Designing a minibinder against the YwpF protein

The target is the YwpF protein from Bacillaceae.

Target sequence: MKTFRLISLEIVEENGLKHIELVDGLIINKEDDQNTWLIEVYTTPTNFEFFEKALQSQQEFIVRAVISKEDNDPVSFHIKARSVRKLETNISIMLQGTLKRTSRKNYAELLLKDLMDKGFSGDTLLNEFKEKLKNKPYLTPPSNTSTFSEGSVGM

Starting binder, the first baseline: MIDVDRIIEEVRRRRYFIAEFPVDDQTPDELERVAEQIVEAMSSNPRIEILGVVFLDEEDGDALLVIFFRAGGERYRLMLFLRARRQ

In silico complex, binder last:
């Protein structure tokens, strides 16, 4: 079993990307026969209804996670919610699933839709699209699956 | 046996503690019973206030126990993977 810091999380939706604000988070490779990954998300109460509905409906969705360090490429997972728990101030969500390869084309299409929905157009849309695409070009799993963040830094 | 004082010390340093907890009997009832014993042991410590408990059983006979608690005015979580012994 290997544990990593969860740096950022986005939900892939039909019309774009939904950013999930993290108060804290963990991502765990169980290293089991089913190649199970767990993502624990500690987030604000504004996300409760979304995840509670997803839990009750057994909704499967795709997330993009940045793991260990901000500079790492995002990694995609097929997941379902396993629990949603209100605590005093925030909520805890347990997601469970498997690793997914995501092509750069799919990310680019979702990003473009998201920016257009937020009202970007013309040169502003192009500039914002280039900037965000540069920072998160597309996904492969990290080649290093070690428990230490230094393993992902490279030398 | 669960050493609650040691768990509290480790959790206070890092705000969370993750461990594997091997069990000999992998029946769902036994895993749930072990989880209940762990929660009871923690709740009996006067320095701990339990804020929430999540128990998730897996198809392969494993389970995950998450305990959210307060100690010393701060919030923490303990994550235990209850692993049924395999061959």
């Amino acid at each position: 079993m290997k544990t990593f810091r969860l740096i950022s999380l986005e939900i892939v939706e039909e019309n774009g990307l939904k950013h999930i604000e993290l108060v804290d988070g963990l991502i765990i490779n169980k290293e089991d026969d089913q190649n199970t990954w767990l993502i624990e998300v500690y987030t604000t109460p504004t996300n409760f209804e979304f995840f509670e509905k997803a839990l009750q409906s057994q909704q499967e969705f795709i997330v993009r996670a940045v793991i260990s360090k901000e500079d790492n490429d995002p990694v995609s997972f097929h997941i379902k919610a396993r629990s949603v728990r209100k605590l005093e101030t925030n909520i805890s969500i347990m997601l469970q699933g498997t690793l997914k390869r995501t092509s750069r084309k799919n990310y680019a299409e979702l990003l473009l839709k998201d920016l257009m929905d937020k009202g970007f157009s013309g040169d502003t849309l192009l500039n914002e699209f280039k900037e965000k695409l540069k920072n998160k070009p597309y996904l492969t799993p990290p080649s290093n699956t070690s428990t230490f963040s230094e393993g992902s830094v490279g030398m | 046996m669960i050493d609650v004082d040691r768990i509290i010390e480790e959790v206070r340093r890092r705000r969370y503690f993750i461990a594997e907890f091997p069990v000999d009997d992998q029946t769902p009832d036994e895993l749930e019973r072990v989880a209940e014993q762990i929660v009871e042991a923690m709740s009996s410590n006067p320095r701990i206030e339990i804020l929430g408990v999540v128990f998730l059983d897996e198809e392969d006979g494993d389970a995950l126990l998450v305990i959210f608690f307060r100690a010393g005015g701060e919030r923490y979580r303990l994550m235990l993977f209850l692993r049924a012994r395999r061959q």

The structures here are computed models, and every effect on binding comes from a computed interface score, not from an experiment.

Step 1. Q: May I ask whether the F68Q variant is predicted to bind the target less or more avidly than the baseline?
A: Less avidly, by the prediction, so the baseline stays. F68 sits on the binder's strand 3 and packs against the target's L87 and S92. With Q68 the model no longer settles on a trustworthy pose, so its new contacts cannot be read. A likely reason is that a polar amide is a poor substitute for an aromatic ring beside L87.

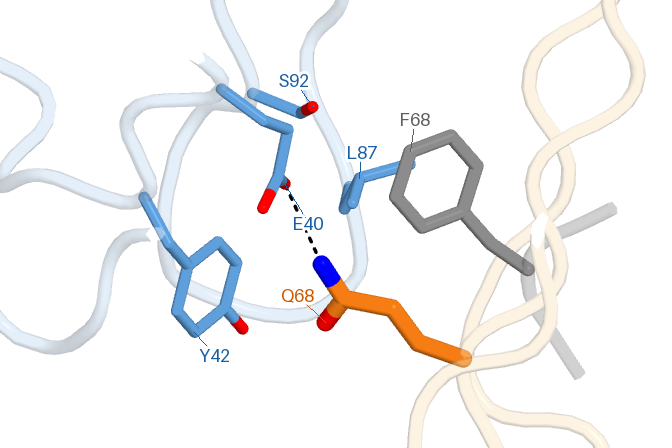
Close-up of F68Q, with the old side chain in gray, the new one in orange and the target's E40, Y42, L87 and S92 in blue. Each close-up shows one of several predicted models, with close polar atoms joined by dashes; the text counts only contacts that most of the models share.

Step 2. Q: Should I expect S43A to leave predicted binding to the target intact, or change it?
A: Leave it intact, as far as the model can tell; the baseline stays. Position 43 is on the binder's helix 2 and has no steady contact with the target, either as serine or as alanine. Two contacts elsewhere drop out of the model, L64 on the target's M94 and the salt bridge from R75 to the target's E88, yet the predicted result hardly moves. The simplest inference is that this small side chain lies outside the interface.

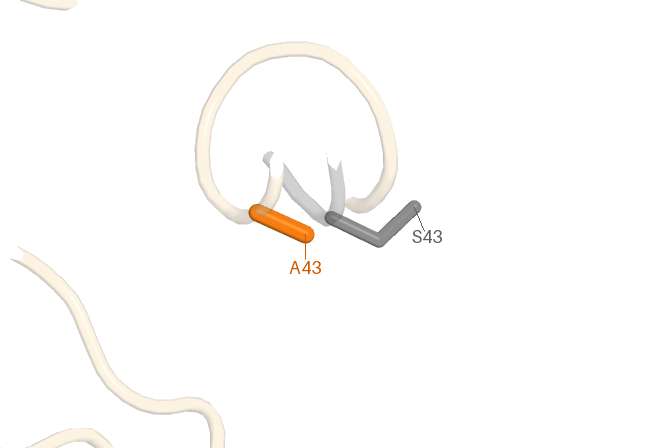
Close-up of S43A, where no target residue is close enough to be drawn.

Step 3. Q: In terms of predicted binding, is the I18W + L64Q + F81D variant an improvement or a regression over the baseline?
A: A regression, by the prediction, and the baseline is kept. In it, I18 on strand 1 lightly touches the target's M1, T3, L26 and I28; L64 on strand 3 packs on M94; and F81 on strand 4 packs on M1, I28 and L38. The variant has no reliable pose to compare. Putting a charged D81 against such a nonpolar patch is a plausible problem, but the three changes come together and none can be singled out.

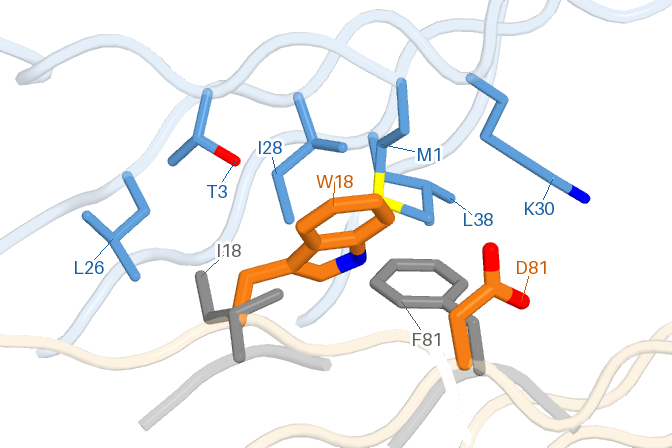
Close-up of I18W and F81D, the variant laid onto the earlier design's pose, with the target's M1, T3, L26, I28, K30 and L38.

Step 4. Q: What's the likely effect of E59P?
A: Likely no real change in predicted binding, so the baseline stays. E59 is in the loop after the binder's strand 2 and has no steady contact with the target. P59 only grazes the target's Q96. So slight a contact probably offers too little to matter.

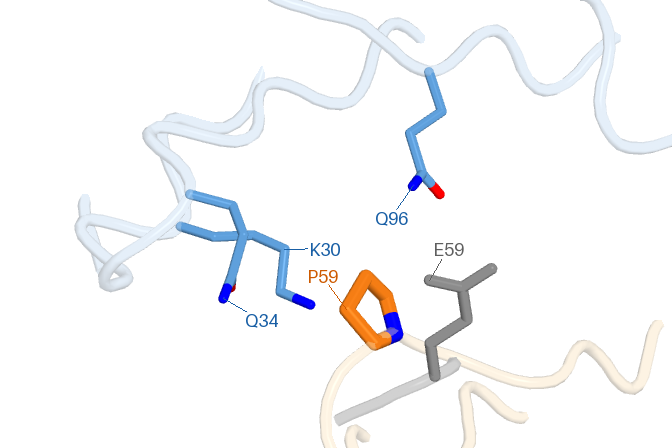
Close-up of E59P, with the target's K30, Q34 and Q96.

Step 5. Q: May I ask whether the D5A + R6E + E20Y variant is predicted to bind the target less or more avidly than the baseline?
A: More avidly, by the prediction, and this variant becomes the new baseline. Positions 5 and 6, on helix 1, touch nothing on the target before or after. On strand 1, E20 packs on the target's M1; Y20 keeps that contact, and its side chain adds a hydrogen bond to the backbone of K30. The whole pose also shifts: Y16 now packs on T3, F68 on E40 and R75 on Y42, while L56 and L64 leave M94 and R75 gives up its salt bridge with E88. Y20 has the clearest new contact, but the trio is never separated, so the credit stays shared.

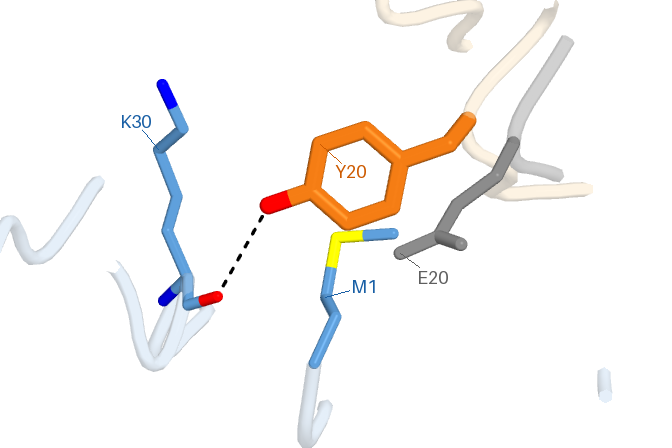
Close-up of E20Y, with the target's M1 and K30.

Step 6. Q: Should I expect L64V to leave predicted binding to the target intact, or change it?
A: Change it, much for the worse in the prediction; the baseline stays. In the shifted pose, L64 on strand 3 only brushes the target's L38 and M94, and V64 gives no dependable pose. Valine is also nonpolar but smaller, so it may reach these residues less well. Still, such light contacts do not explain so large a predicted loss.

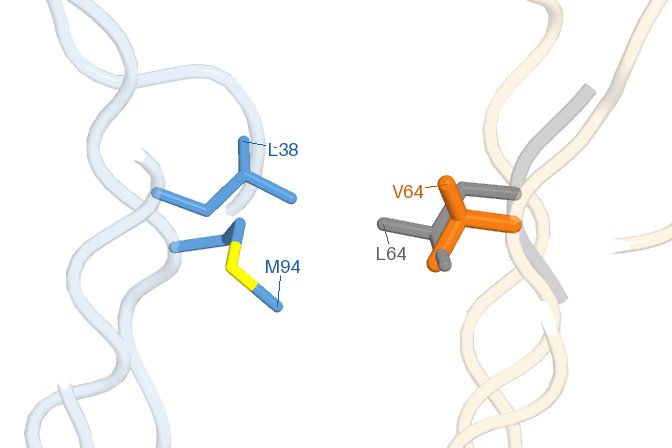
Close-up of L64V, with the target's L38 and M94.

Step 7. Q: In terms of predicted binding, is the Y16L + F17Q + R70D variant an improvement or a regression over the baseline?
A: A regression, and a large one by the prediction, so the baseline is kept. Y16 on strand 1 packs on the target's T3 and L26, its neighbor F17 has no steady contact, and R70 on strand 3 forms a salt bridge with E88. The variant's pose is too uncertain to read. D70 would set a negative charge near the negative E88, a likely source of repulsion, but the changes are not tested apart.

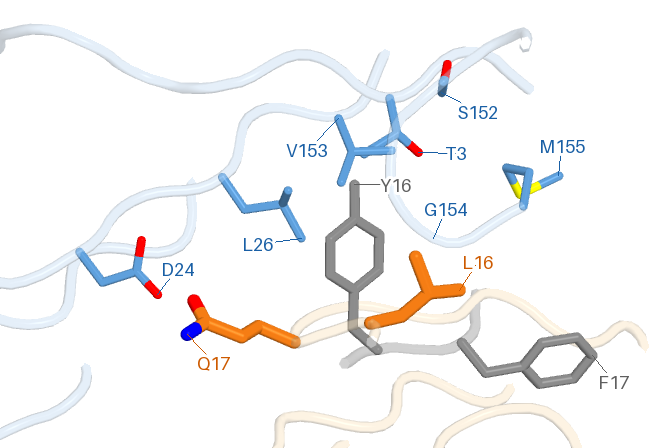
Close-up of Y16L and F17Q, the variant laid onto the earlier design's pose, with the target's T3, D24, L26, S152, V153, G154 and M155.

Step 8. Q: What's the likely effect of R75S?
A: Likely a loss in predicted binding, and the baseline stays. R75 is on strand 4, where its long side chain packs on the target's Y42. S75 leaves the model without a firm pose. Serine is probably too short to cover the same ground.

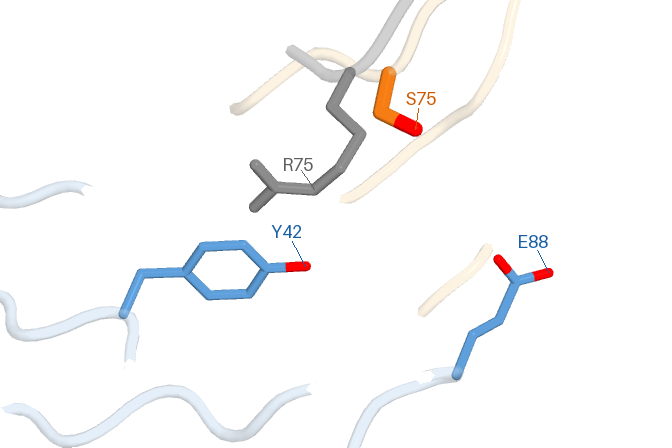
Close-up of R75S, with the target's Y42 and E88.

Step 9. Q: May I ask whether the I18M + V53E + F68L variant is predicted to bind the target less or more avidly than the baseline?
A: Far less avidly, by the prediction; the baseline stays. I18 on strand 1 now packs fully on the target's M1, T3, L26 and I28. V53 on strand 2 makes a hydrogen bond to R85 through its own backbone, and F68 on strand 3 packs on E40, L87 and S92. None of this can be followed into the variant, whose pose is unreliable. L68 lacks the aromatic ring of F68, which may contribute, but the loss belongs to the three changes together.

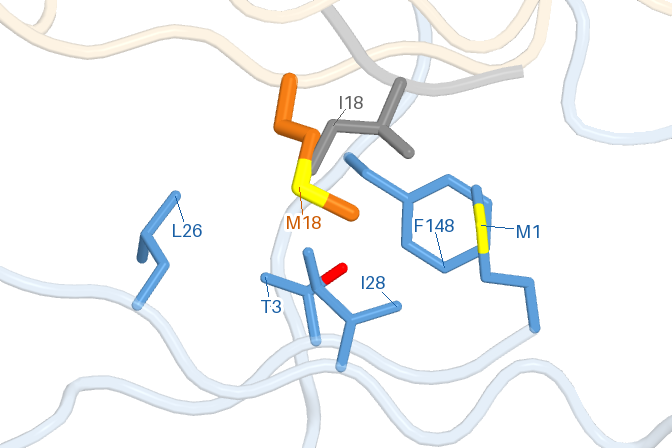
Close-up of I18M, with the target's M1, T3, L26, I28 and F148.

Step 10. Q: Should I expect E58K to leave predicted binding to the target intact, or change it?
A: Change it, for the worse in the prediction, so the baseline stays. E58, at the end of strand 2, forms a salt bridge with the target's R82. K58 loses that bridge and lies close to K30, another positive charge, so repulsion is a reasonable explanation. Elsewhere R14 gains a contact with V153 and R75 a salt bridge with E88, while F68 leaves E40, R75 leaves Y42 and M79 leaves I28.

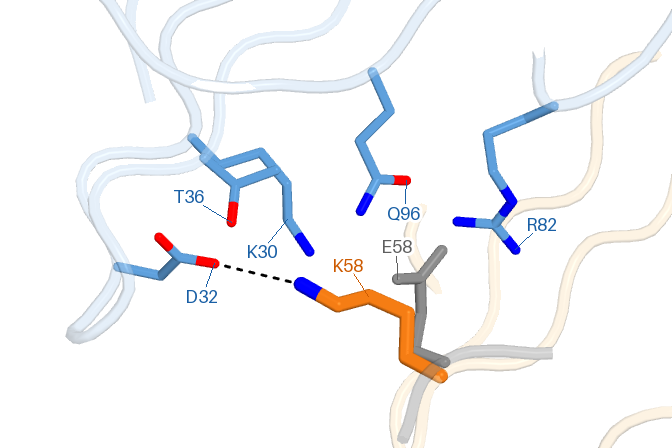
Close-up of E58K, with the target's K30, D32, T36, R82 and Q96.

Step 11. Q: In terms of predicted binding, is the R70H variant an improvement or a regression over the baseline?
A: Neither; it is predicted to perform on par, and the baseline stays. R70 on strand 3 holds the target's E88 through a salt bridge, and H70 holds the same residue through a hydrogen bond. Keeping a polar partner for E88 is probably what makes the swap tolerable.

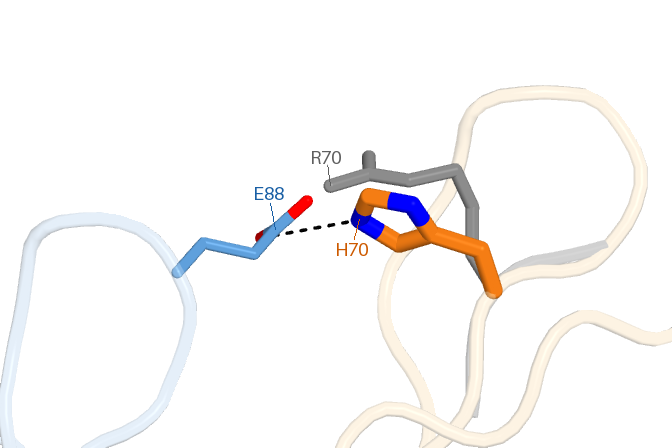
Close-up of R70H, with the target's E88.

Step 12. Q: What's the likely effect of E58M?
A: Likely a large gain in predicted binding, and this variant becomes the new baseline. The salt bridge from E58 to the target's R82 disappears, and M58 packs instead on K30 and L38. Methionine's long, uncharged side chain probably suits this spot because it can lie against both residues without bringing a positive charge to K30. Around it, L56 packs on M94 again, and D60 forms a salt bridge with K30 though it also sits near the like-charged D32. Y16 loses T3, F68 loses E40 and R75 loses Y42.

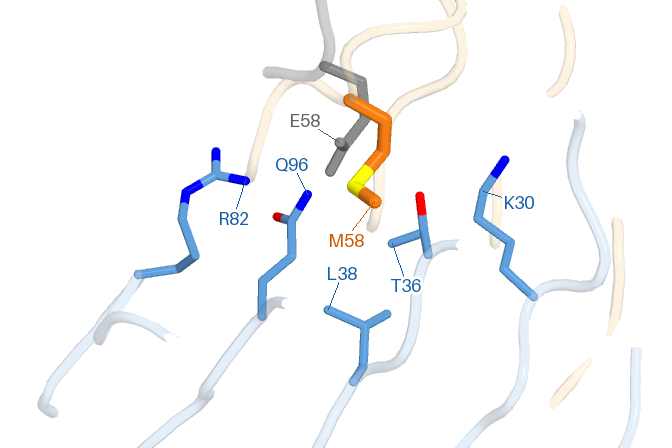
Close-up of E58M, with the target's K30, T36, L38, R82 and Q96.

Step 13. Q: May I ask whether the V54Y variant is predicted to bind the target less or more avidly than the baseline?
A: Less avidly, by the prediction, so the baseline stays. V54 on strand 2 packs on the target's S83 and R85. Y54 keeps both and adds M94, while the binder's R83 moves away from the like-charged K30. On contacts alone this looks favorable, so they do not explain the predicted loss; the bulk of tyrosine may carry a cost that they do not show.

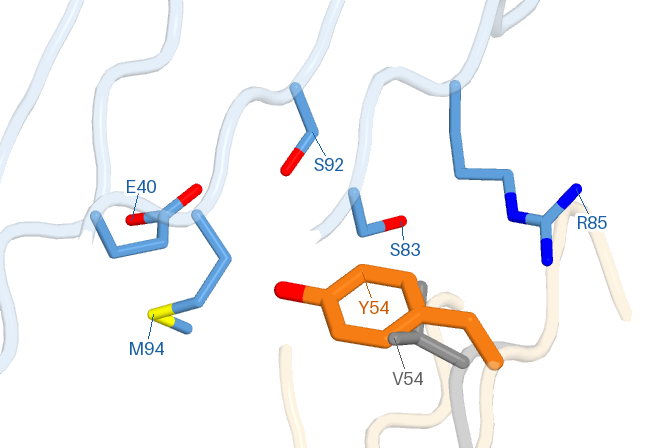
Close-up of V54Y, with the target's E40, S83, R85, S92 and M94.

Step 14. Q: Should I expect R77N to leave predicted binding to the target intact, or change it?
A: Change it, much for the worse in the prediction; the baseline stays. R77 on strand 4 forms salt bridges with two acidic target residues, D24 and E40, and packs on E40 as well. The pose with N77 is not trustworthy. Asparagine is shorter and carries no charge, so it probably cannot satisfy the two acids.

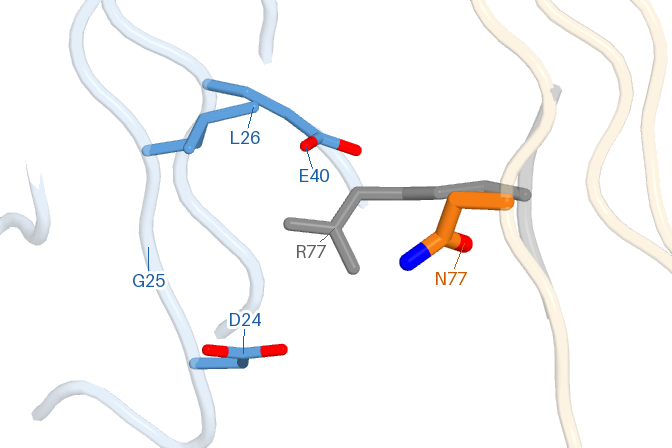
Close-up of R77N, the variant laid onto the earlier design's pose, with the target's D24, G25, L26 and E40.

Step 15. Q: In terms of predicted binding, is the E59P variant, the change from Step 4 now made beside M58, an improvement or a regression over the baseline?
A: An improvement, by the prediction, and it becomes the new baseline. E59 in the loop barely reaches the target's Q34, whereas P59 packs on it. Nearby, D60 now packs on D32 and D62 on K30. The same change makes no real difference in Step 4, where P59 only grazes Q96, so its value seems to depend on the surrounding design.

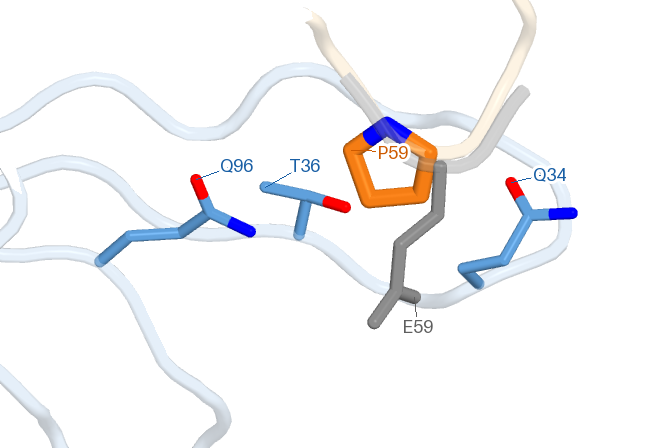
Close-up of E59P, with the target's Q34, T36 and Q96.

Step 16. Q: What's the likely effect of V54E?
A: Likely no real change in predicted binding, so the baseline stays. V54 packs on the target's S83 and R85; E54 does the same and adds a salt bridge with R85, while F68 also comes to pack on R85. The opposite charges match, but the extra bridge brings no visible predicted gain, perhaps because valine already covers this spot well enough.

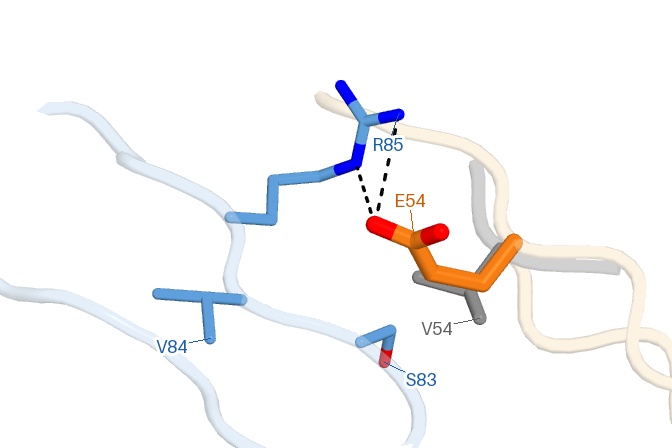
Close-up of V54E, with the target's S83, V84 and R85.

Step 17. Q: May I ask whether the V54L + L56R + D62E variant is predicted to bind the target less or more avidly than the baseline?
A: Far less avidly, by the prediction, and the baseline stays. On strand 2, V54 packs on the target's S83 and R85, and L56 on R82 and M94. On strand 3, D62 packs on K30 and forms a salt bridge with it. The variant yields no pose worth reading. R56 would bring a positive charge to the positive R82, a likely fault, but the changes are not tested singly.

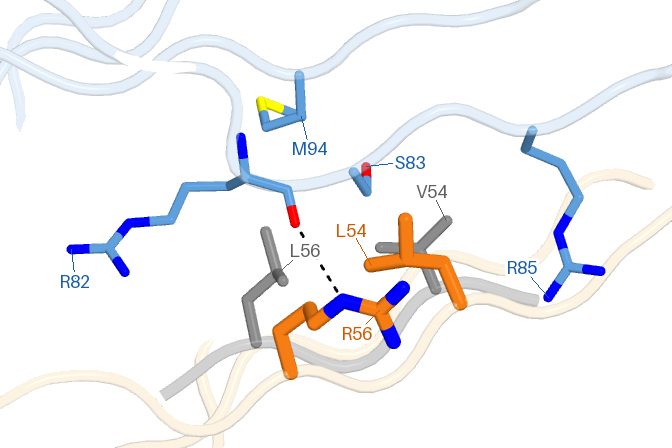
Close-up of L56R and V54L, with the target's R82, S83, R85 and M94.

The best design is therefore the baseline set in Step 15, which carries D5A + R6E + E20Y + E58M + E59P and is predicted to bind far better than the starting binder: MIDVAEIIEEVRRRRYFIAYFPVDDQTPDELERVAEQIVEAMSSNPRIEILGVVFLDMPDGDALLVIFFRAGGERYRLMLFLRARRQ

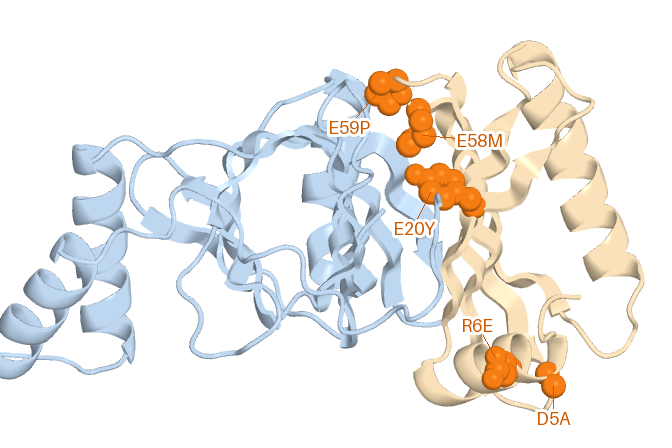
The whole final complex, with the target in pale blue, the binder in pale orange and the side chains that differ from the start as orange spheres.

What does this target want from a binder? The predictions favor nonpolar side chains across the middle of the sheet. F68, facing L87 and S92, should stay aromatic: glutamine is worse alone, and leucine fails only as part of a trio. L64, near M94, should stay leucine, since even valine is predicted to cost a great deal. I18, L56 and F81 also cover nonpolar target residues, but they are changed only in company, so the case for keeping them is less certain.

Around that center, charge matters. R77 should remain arginine to meet D24 and E40. R75 needs more reach than serine gives. Position 70 should offer E88 a polar partner, arginine or histidine; an acid there is suspect, though tested only in a group.

At the edge near K30, position 58 favors a long, uncharged side chain such as methionine, and lysine should be avoided. Proline at 59 is favored alongside M58, not in every setting. Tyrosine at 20 is promising, though its gain is shared with two other changes. Position 54 accepts valine or glutamate, while tyrosine is predicted to hurt. Above all, the predictions advise against polar swaps in the nonpolar center and like charges facing each other.